Designing a minibinder for a pyruvate kinase C-terminal domain

A methionine lies at the heart of our site, on a strand with helices to either side. It belongs to the target, a pyruvate kinase C-terminal domain-containing protein from Pseudomonadota. Every structure and binding effect you will meet here was computed by a predictive model, and none was measured in a laboratory.

Here is the target: MSAAAIITYTTSGSTTLRASRGRPEVPILCLTESLVTARKLALAWGVQCVMAPDVINFSNMVGRACQIAKEFEYASPEQSVVITAGVPFGTPGTTNILRIAKID

And here is the 65-residue minibinder we started from: NNPPRNLPSIILTKEEKPGTMIKFTMSKSGDEWTVWLLENGRWRKLETVKASEVDEFILEYFKSL

A model of the two together, with the target as the first chain:
């Protein structure tokens, strides 16, 4: 399976840092509500941080992530992205949601 | 006249403002950040801010979205 981007949904940043350490061939899009996390991750290899207030609400997470990936041209229609998250938000070091989504 | 793609950056966006976003891009030296607005499919440079002040500007622009 080849994804056009990895999208991480994180409060602490640990999921995103693990992905960044792997030097993936695709960009990492990090969605967070935390300025501290966004500032930290902006310096990480291959990471684009997005602060979006609606990311603190789990509803619509997959749709919002896909919308952002398409708007930033990280993924085109018919491509897939991998979306990962740790919930409940604020639980450090947890990755317990994985979705593969096709861009429409 | 687009934001650079290979410099550290933070994007601000809201679901109720589709197609609009603000991008803060760090300079190569790290001492300044440039603020960009995407609107109607086009990027526009808004201002340059000192790195020591960037957090306050991020929070204020985020509120203004």
């Amino acid at each position: 399976m080849s994804a056009a981007a990895i999208i991480t949904y994180t409060t602490s940043g640990s999921t995103t840092l693990r992905a960044s350490r792997g030097r993936p061939e695709v960009p990492i899009l990090c969605l967070t509500e935390s300025l501290v996390t966004a500032r930290k991750l902006a310096l990480a290899w291959g990471v684009q941080c997005v602060m979006a207030p609606d990311v603190i609400n789990f509803s619509n997470m997959v749709g919002r992530a896909c919308q952002i990936a398409k708007e930033f041209e990280y993924a085109s229609p018919e491509q897939s992205v991998v979306i990962t998250a740790g919930v409940p938000f604020g639980t450090p070091g947890t990755t317990n949601i994985l979705r593969i989504a096709k861009i429409d | 006249n687009n934001p650079p793609r290979n410099l550290p950056s933070i994007i601000l966006t809201k679901e109720e403002k589709p197609g609009t976003m603000i991008k803060f891009t760090m300079s190569k030296s790290g001492d300044e950040w440039t603020v960009w607005l995407l609107e109607n499919g086009r990027w526009r440079k808004l201002e340059t801010v000192k790195a020591s002040e960037v957090d306050e500007f991020i929070l204020e622009y985020f509120k203004s979205l």

In that design, the binder's first strand paired with the target's backbone at Cys49 and Met51, while its helix lay against the target's Leu35, Arg39 and Pro53. Each mutant was built on the best design so far, which I will call the reference, and compared with it.

1. We began with mutant P18A, and predicted binding diminished. The binder's Pro18, in a loop, had only grazed the target's Gln67 and Glu71, yet the alanine version could not be placed with confidence. Those faint contacts explained little; perhaps proline's rigid ring had helped shape the loop.

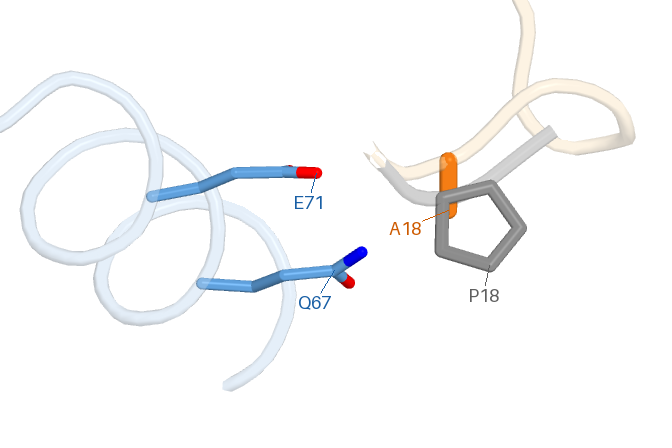
P18A beside the target's Gln67 and Glu71, with the old side chain gray, the new one orange and target residues blue. These views use one predicted model apiece and draw its polar contacts as dashes; the discussion ignores those that don't recur across predictions.

2. L59D, placed in the reference, shifted predicted binding unfavorably. Leu59, on the binder's helix, had rested against the target's Leu35, and with aspartate no reliable pose emerged. A short, charged side chain was probably a poor partner for that leucine.

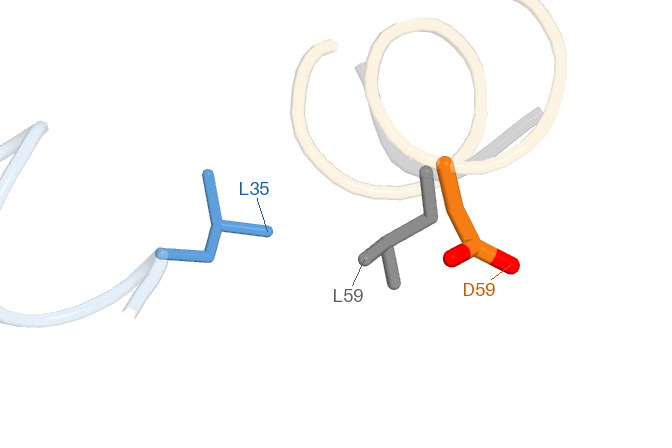
L59D and the target's Leu35.

3. With I11T+W33M, the modelled association seemed to deteriorate sharply. The binder's Ile11, on the pairing strand, had leaned on the target's Gln48, Val50 and Phe72, whereas Trp33, on its third strand, had just brushed Arg39. The mutant's pose was uncertain, and I could not assign the loss to either change.

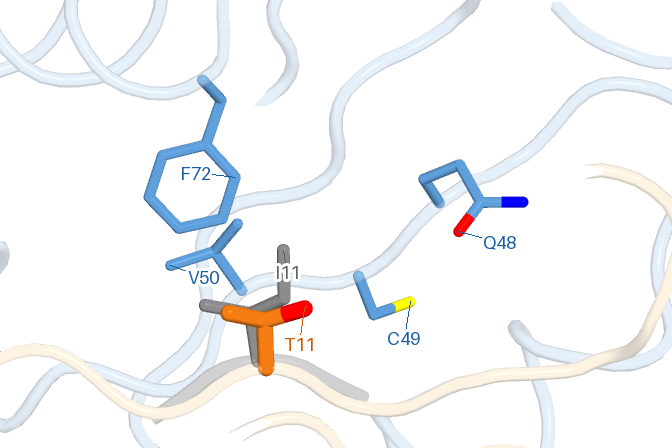
I11T among the target's Gln48, Cys49, Val50 and Phe72.

4. Next came mutant S9V+F62L, with weaker predicted binding. On the binder's first strand, Ser9 had hydrogen-bonded to the target's Gln48; valine, lacking a hydroxyl, did so through backbone. On the helix, Leu62 met the target's Pro53 as phenylalanine had, while the binder's Met26 lost touch with Leu43. Either change could have been responsible.

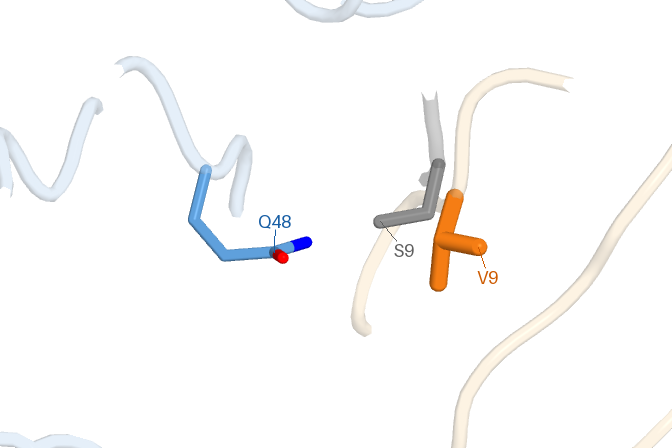
S9V next to the target's Gln48.

5. Putting L12T into the reference moved computed binding steeply downward. Leu12, on the pairing strand, had nestled against the target's Met51, and the threonine mutant found no convincing placement. The shorter, more polar side chain presumably covered that methionine poorly.

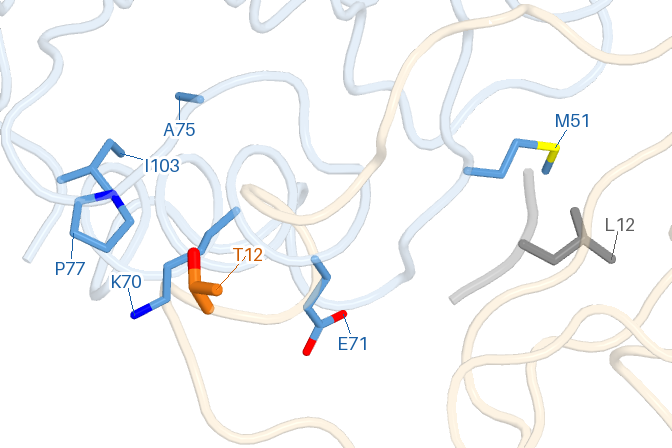
L12T, overlaid on the earlier design's pose, with target residues including Met51, Lys70 and Glu71.

6. With I11T+K23M, the predicted association seemed to improve. The binder's Thr11 gave up the target's Gln48 but retained the backbone pairing and the contacts with Val50 and Phe72. On the second strand, Lys23 had scarcely reached Gln48, whereas methionine settled against the target's Phe72, a natural partner for a flexible nonpolar chain. The binder's Arg5 also gained a hydrogen bond to the Phe72 backbone, and its Met21 reached Ile68. We carried both changes forward, without knowing which mattered more.

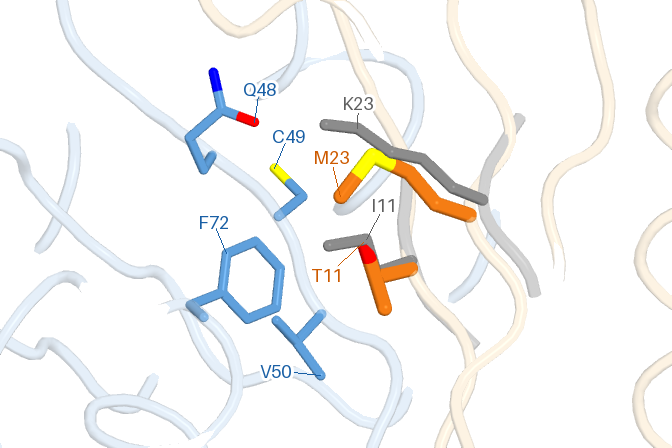
I11T+K23M with the target's Gln48, Cys49, Val50 and Phe72.

7. For mutant L12E+P18L, predicted binding fell greatly. The binder's Leu12 had covered the target's Met51, and Pro18, in the loop, had skimmed Glu71; afterward there was no trustworthy pose. A charge beside methionine was a plausible culprit, but both positions had already proved sensitive on their own.

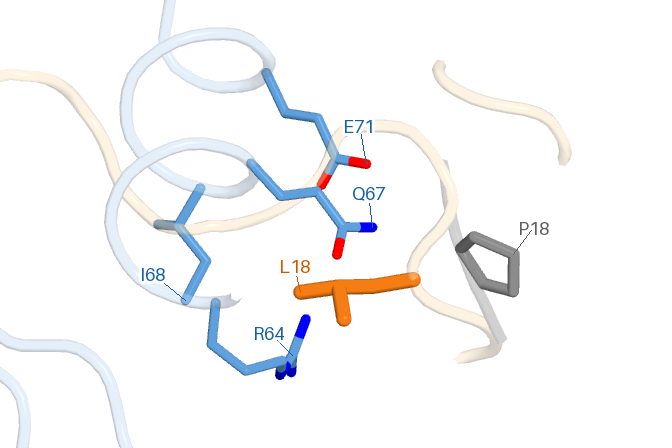
P18L, overlaid on the earlier design's pose, near the target's Arg64, Gln67, Ile68 and Glu71.

8. T13W, introduced into the reference, shifted computed binding favorably. On the pairing strand, Thr13 had touched the target's Val50 and Ile68 and hydrogen-bonded to Arg64. Tryptophan kept the backbone bond to Met51, spread across Arg64, Gln67 and Ile68, and hydrogen-bonded to Glu71. A broad ring carrying a hydrogen-bond donor apparently suited this partly polar helix face. The binder's Met21 left Ile68, but its Lys14 and Phe62 gained contacts with Pro53 and Met51, respectively, and its Glu15 formed a salt bridge with Arg64. This became the reference.

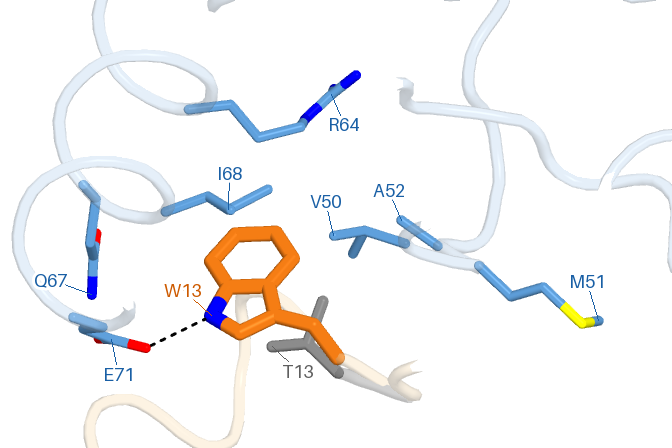
T13W amid target residues including Met51, Arg64, Gln67, Ile68 and Glu71.

9. With P8F+I10V, the modelled association seemed to weaken severely. Phe8, in the binder's opening loop, met the target's Ala42 and Leu43 just as proline had. On the strand, shortening Ile10 to valine kept the target's Ala38 and Met51 but lost Arg39, and the binder's Glu15 dropped a hydrogen bond to Asn60. Thinner packing or a looser loop might have contributed.

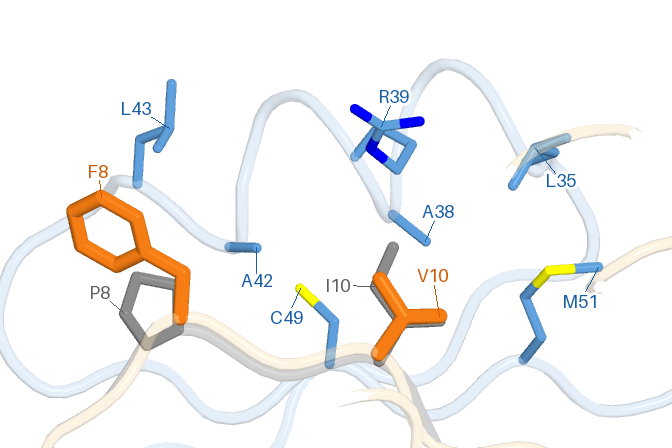
P8F+I10V facing target residues including Ala38, Arg39, Ala42, Leu43 and Met51.

10. Mutant I10Q+M21V followed, and predicted binding was much diminished. The binder's Ile10 had sat among the target's Ala38, Arg39 and Met51, and Met21, on the second strand, against Glu71 and Phe72. No dependable pose remained. Glutamine's polarity and valine's short reach were both reasonable suspects.

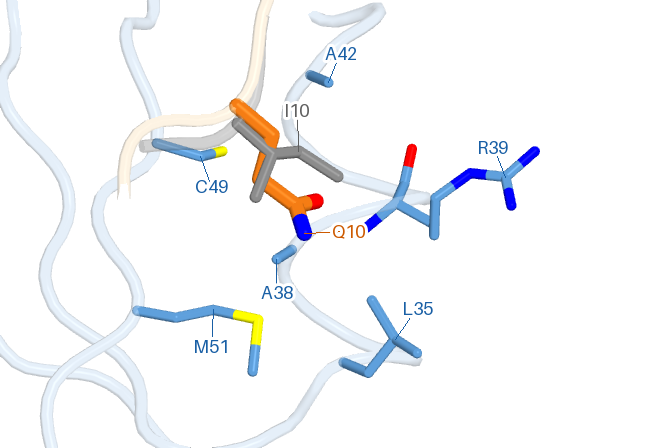
I10Q, overlaid on the earlier design's pose, near the target's Ala38, Arg39 and Met51.

11. Adding G19F+D55Y to the reference pushed expected binding far down. The binder's Gly19, in a loop, had made a backbone hydrogen bond to the target's Glu71; phenylalanine held no lasting contact. On the helix, Tyr55 lay against the target's Leu35 and Arg39 but, being neutral, forfeited aspartate's salt bridge to that arginine. The binder's Trp13, Lys14 and Glu15 also shed contacts, so the damage could have begun at either site.

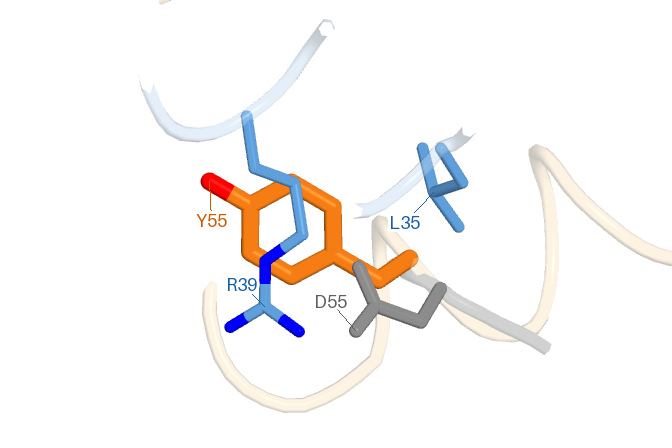
D55Y beside the target's Leu35 and Arg39.

12. With S9R, the predicted association seemed to decline. The strand serine's hydrogen bond to the target's Gln48 gave way to glancing contacts with Ala42, Gln48 and Cys49. Despite new packing by the binder's Ile10 and Trp13, its Arg5 and Met23 both let go of Phe72. I suspect the long arginine fitted badly here.

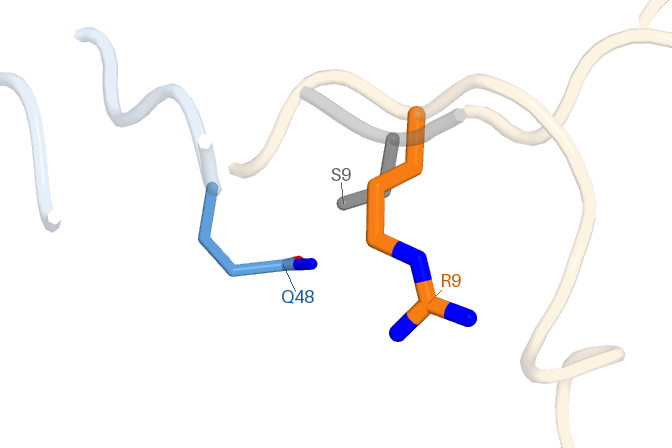
S9R and the target's Gln48.

13. In mutant W13S, computed binding was reduced. Serine preserved the strand's bond to the target's Met51 and hydrogen-bonded to Arg64, but the ring's packing and its bond to Glu71 vanished. The binder's Glu15 lost its salt bridge and, with Glu16, ended up near the target's like-charged Asp54. Tryptophan may therefore have helped position the following loop.

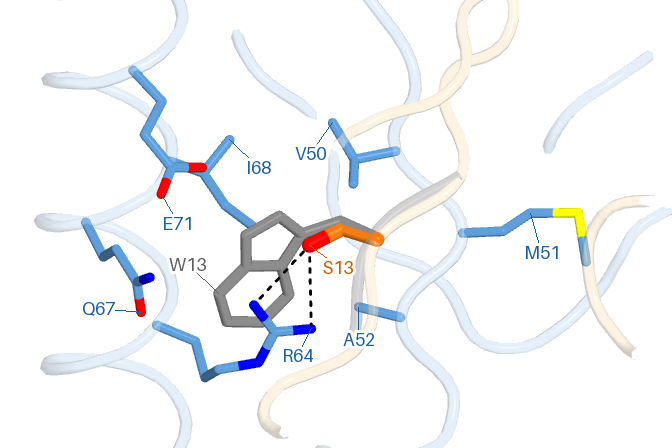
W13S with target residues including Met51, Arg64, Gln67, Ile68 and Glu71.

14. T11I+W13T, which restored the original strand in the reference, shifted predicted binding unfavorably. The binder's Ile11 regained the target's Gln48, but Thr13 touched only Ile68, and the binder's Glu15 and Glu16 again approached Asp54. The resemblance to W13S pointed toward the missing ring, although the changes were not separated.

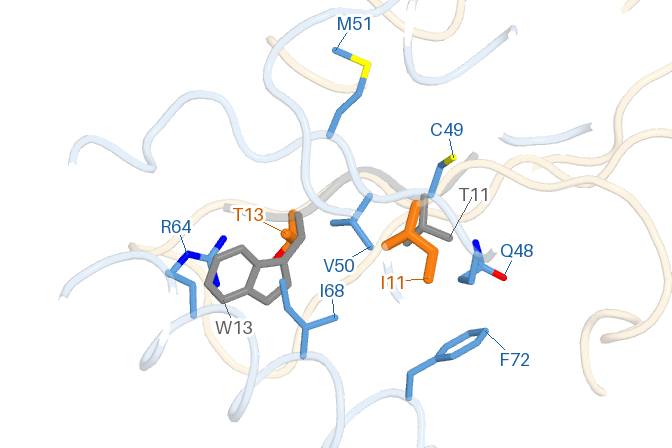
T11I+W13T among target residues including Gln48, Val50, Arg64, Ile68 and Phe72.

15. With S9P+K14F, the computed association seemed to deteriorate badly. The binder's Pro9 merely rested on the target's Gln48, without serine's hydrogen bond, and proline generally sits poorly in strands. In the loop, Phe14 failed to hold lysine's contact with the target's Pro53. The binder's Arg5 and Met23 also left Phe72. Blame could not be divided.

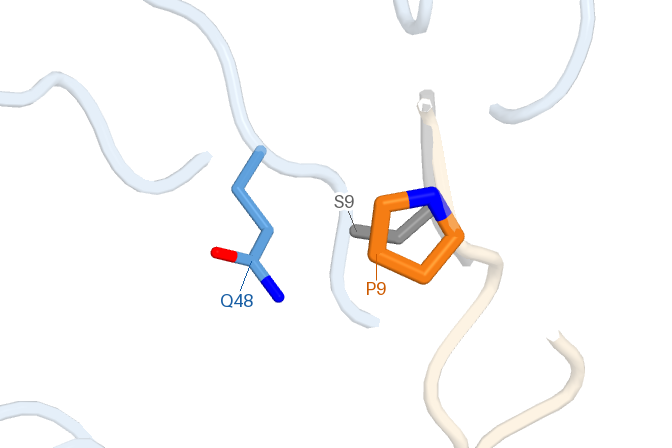
S9P next to the target's Gln48.

16. We then met mutant L12T on the newer reference, and predicted binding diminished. This time there was a pose to inspect: the strand threonine hardly reached the target's Met51, while the binder's Trp13 lost Gln67 and its Lys14 lost Pro53. That supported the idea that this position needed leucine's nonpolar reach.

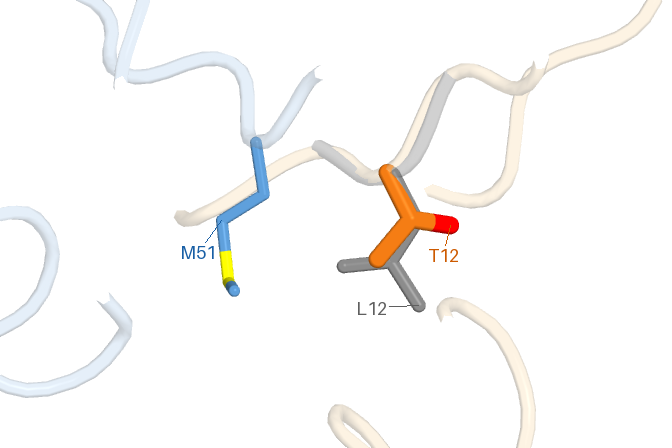
L12T opposite the target's Met51.

17. I10W+W13R, placed in the reference, shifted modelled binding very unfavorably. The binder's bulky Trp10 lay on the target's Leu35, Arg39 and Ala42, abandoning Ala38 and Met51. Further along the strand, Arg13 kept Ile68 and formed a salt bridge with Glu71, but lost Arg64 and Gln67. The new charge pair evidently did not offset the combined losses.

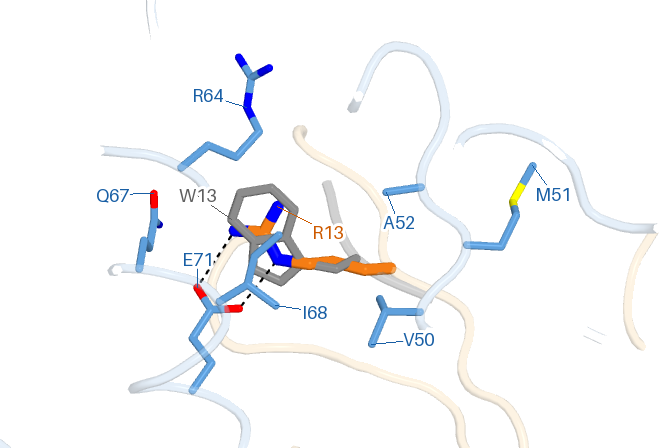
W13R with target residues including Met51, Arg64, Gln67, Ile68 and Glu71.

18. With T11S, the predicted association seemed to hold. Like threonine, the binder's Ser11 paired with the target's Cys49 and Met51 backbone and touched Val50 and Phe72, so the methyl group appeared dispensable. With no clear gain, the reference kept threonine.

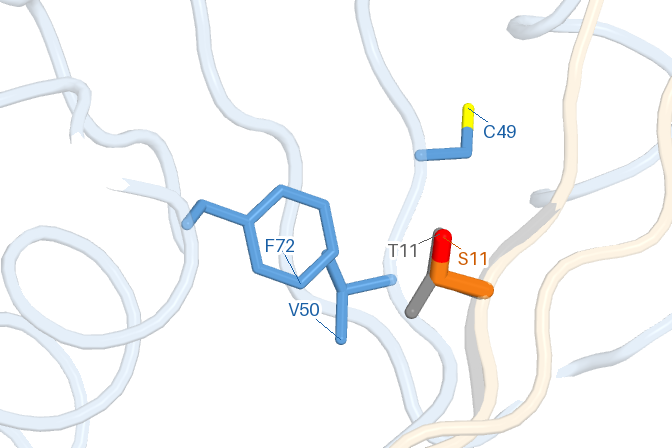
T11S beside the target's Cys49, Val50 and Phe72.

The best design thus carried I11T+T13W+K23M. It had a confidently modelled interface and was predicted to bind far better than the start.

Its sequence was: NNPPRNLPSITLWKEEKPGTMIMFTMSKSGDEWTVWLLENGRWRKLETVKASEVDEFILEYFKSL

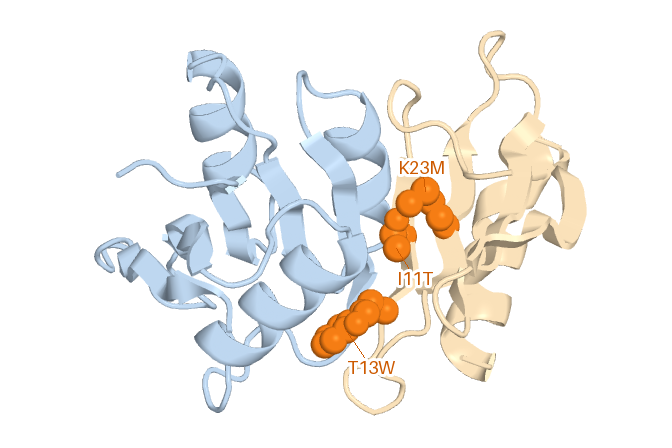
The final complex, with the target pale blue, the binder pale orange and the side chains that differ from the start as orange spheres.

So what did this target want? The predictions favored a binder strand paired with the target's Cys49 and Met51 backbone, with isoleucine at binder position 10 and leucine at 12 covering the methionine. Position 11 accepted a small hydroxyl side chain, and 9 did best as serine, bonded to the target's Gln48. The clearest single gain was tryptophan at 13, spanning the target's helix from Arg64 to Glu71.

Around that strand, the favored design set methionines at 21 and 23 against the target's Phe72, leucine at 59 against Leu35, and acidic residues at 15 and 55 against Arg64 and Arg39, though only Leu59 among these was tested alone. The predictions argued against polar replacements at 12 or 59, arginine at 9, a small residue at 13, and giving up Pro18, however little it seemed to touch.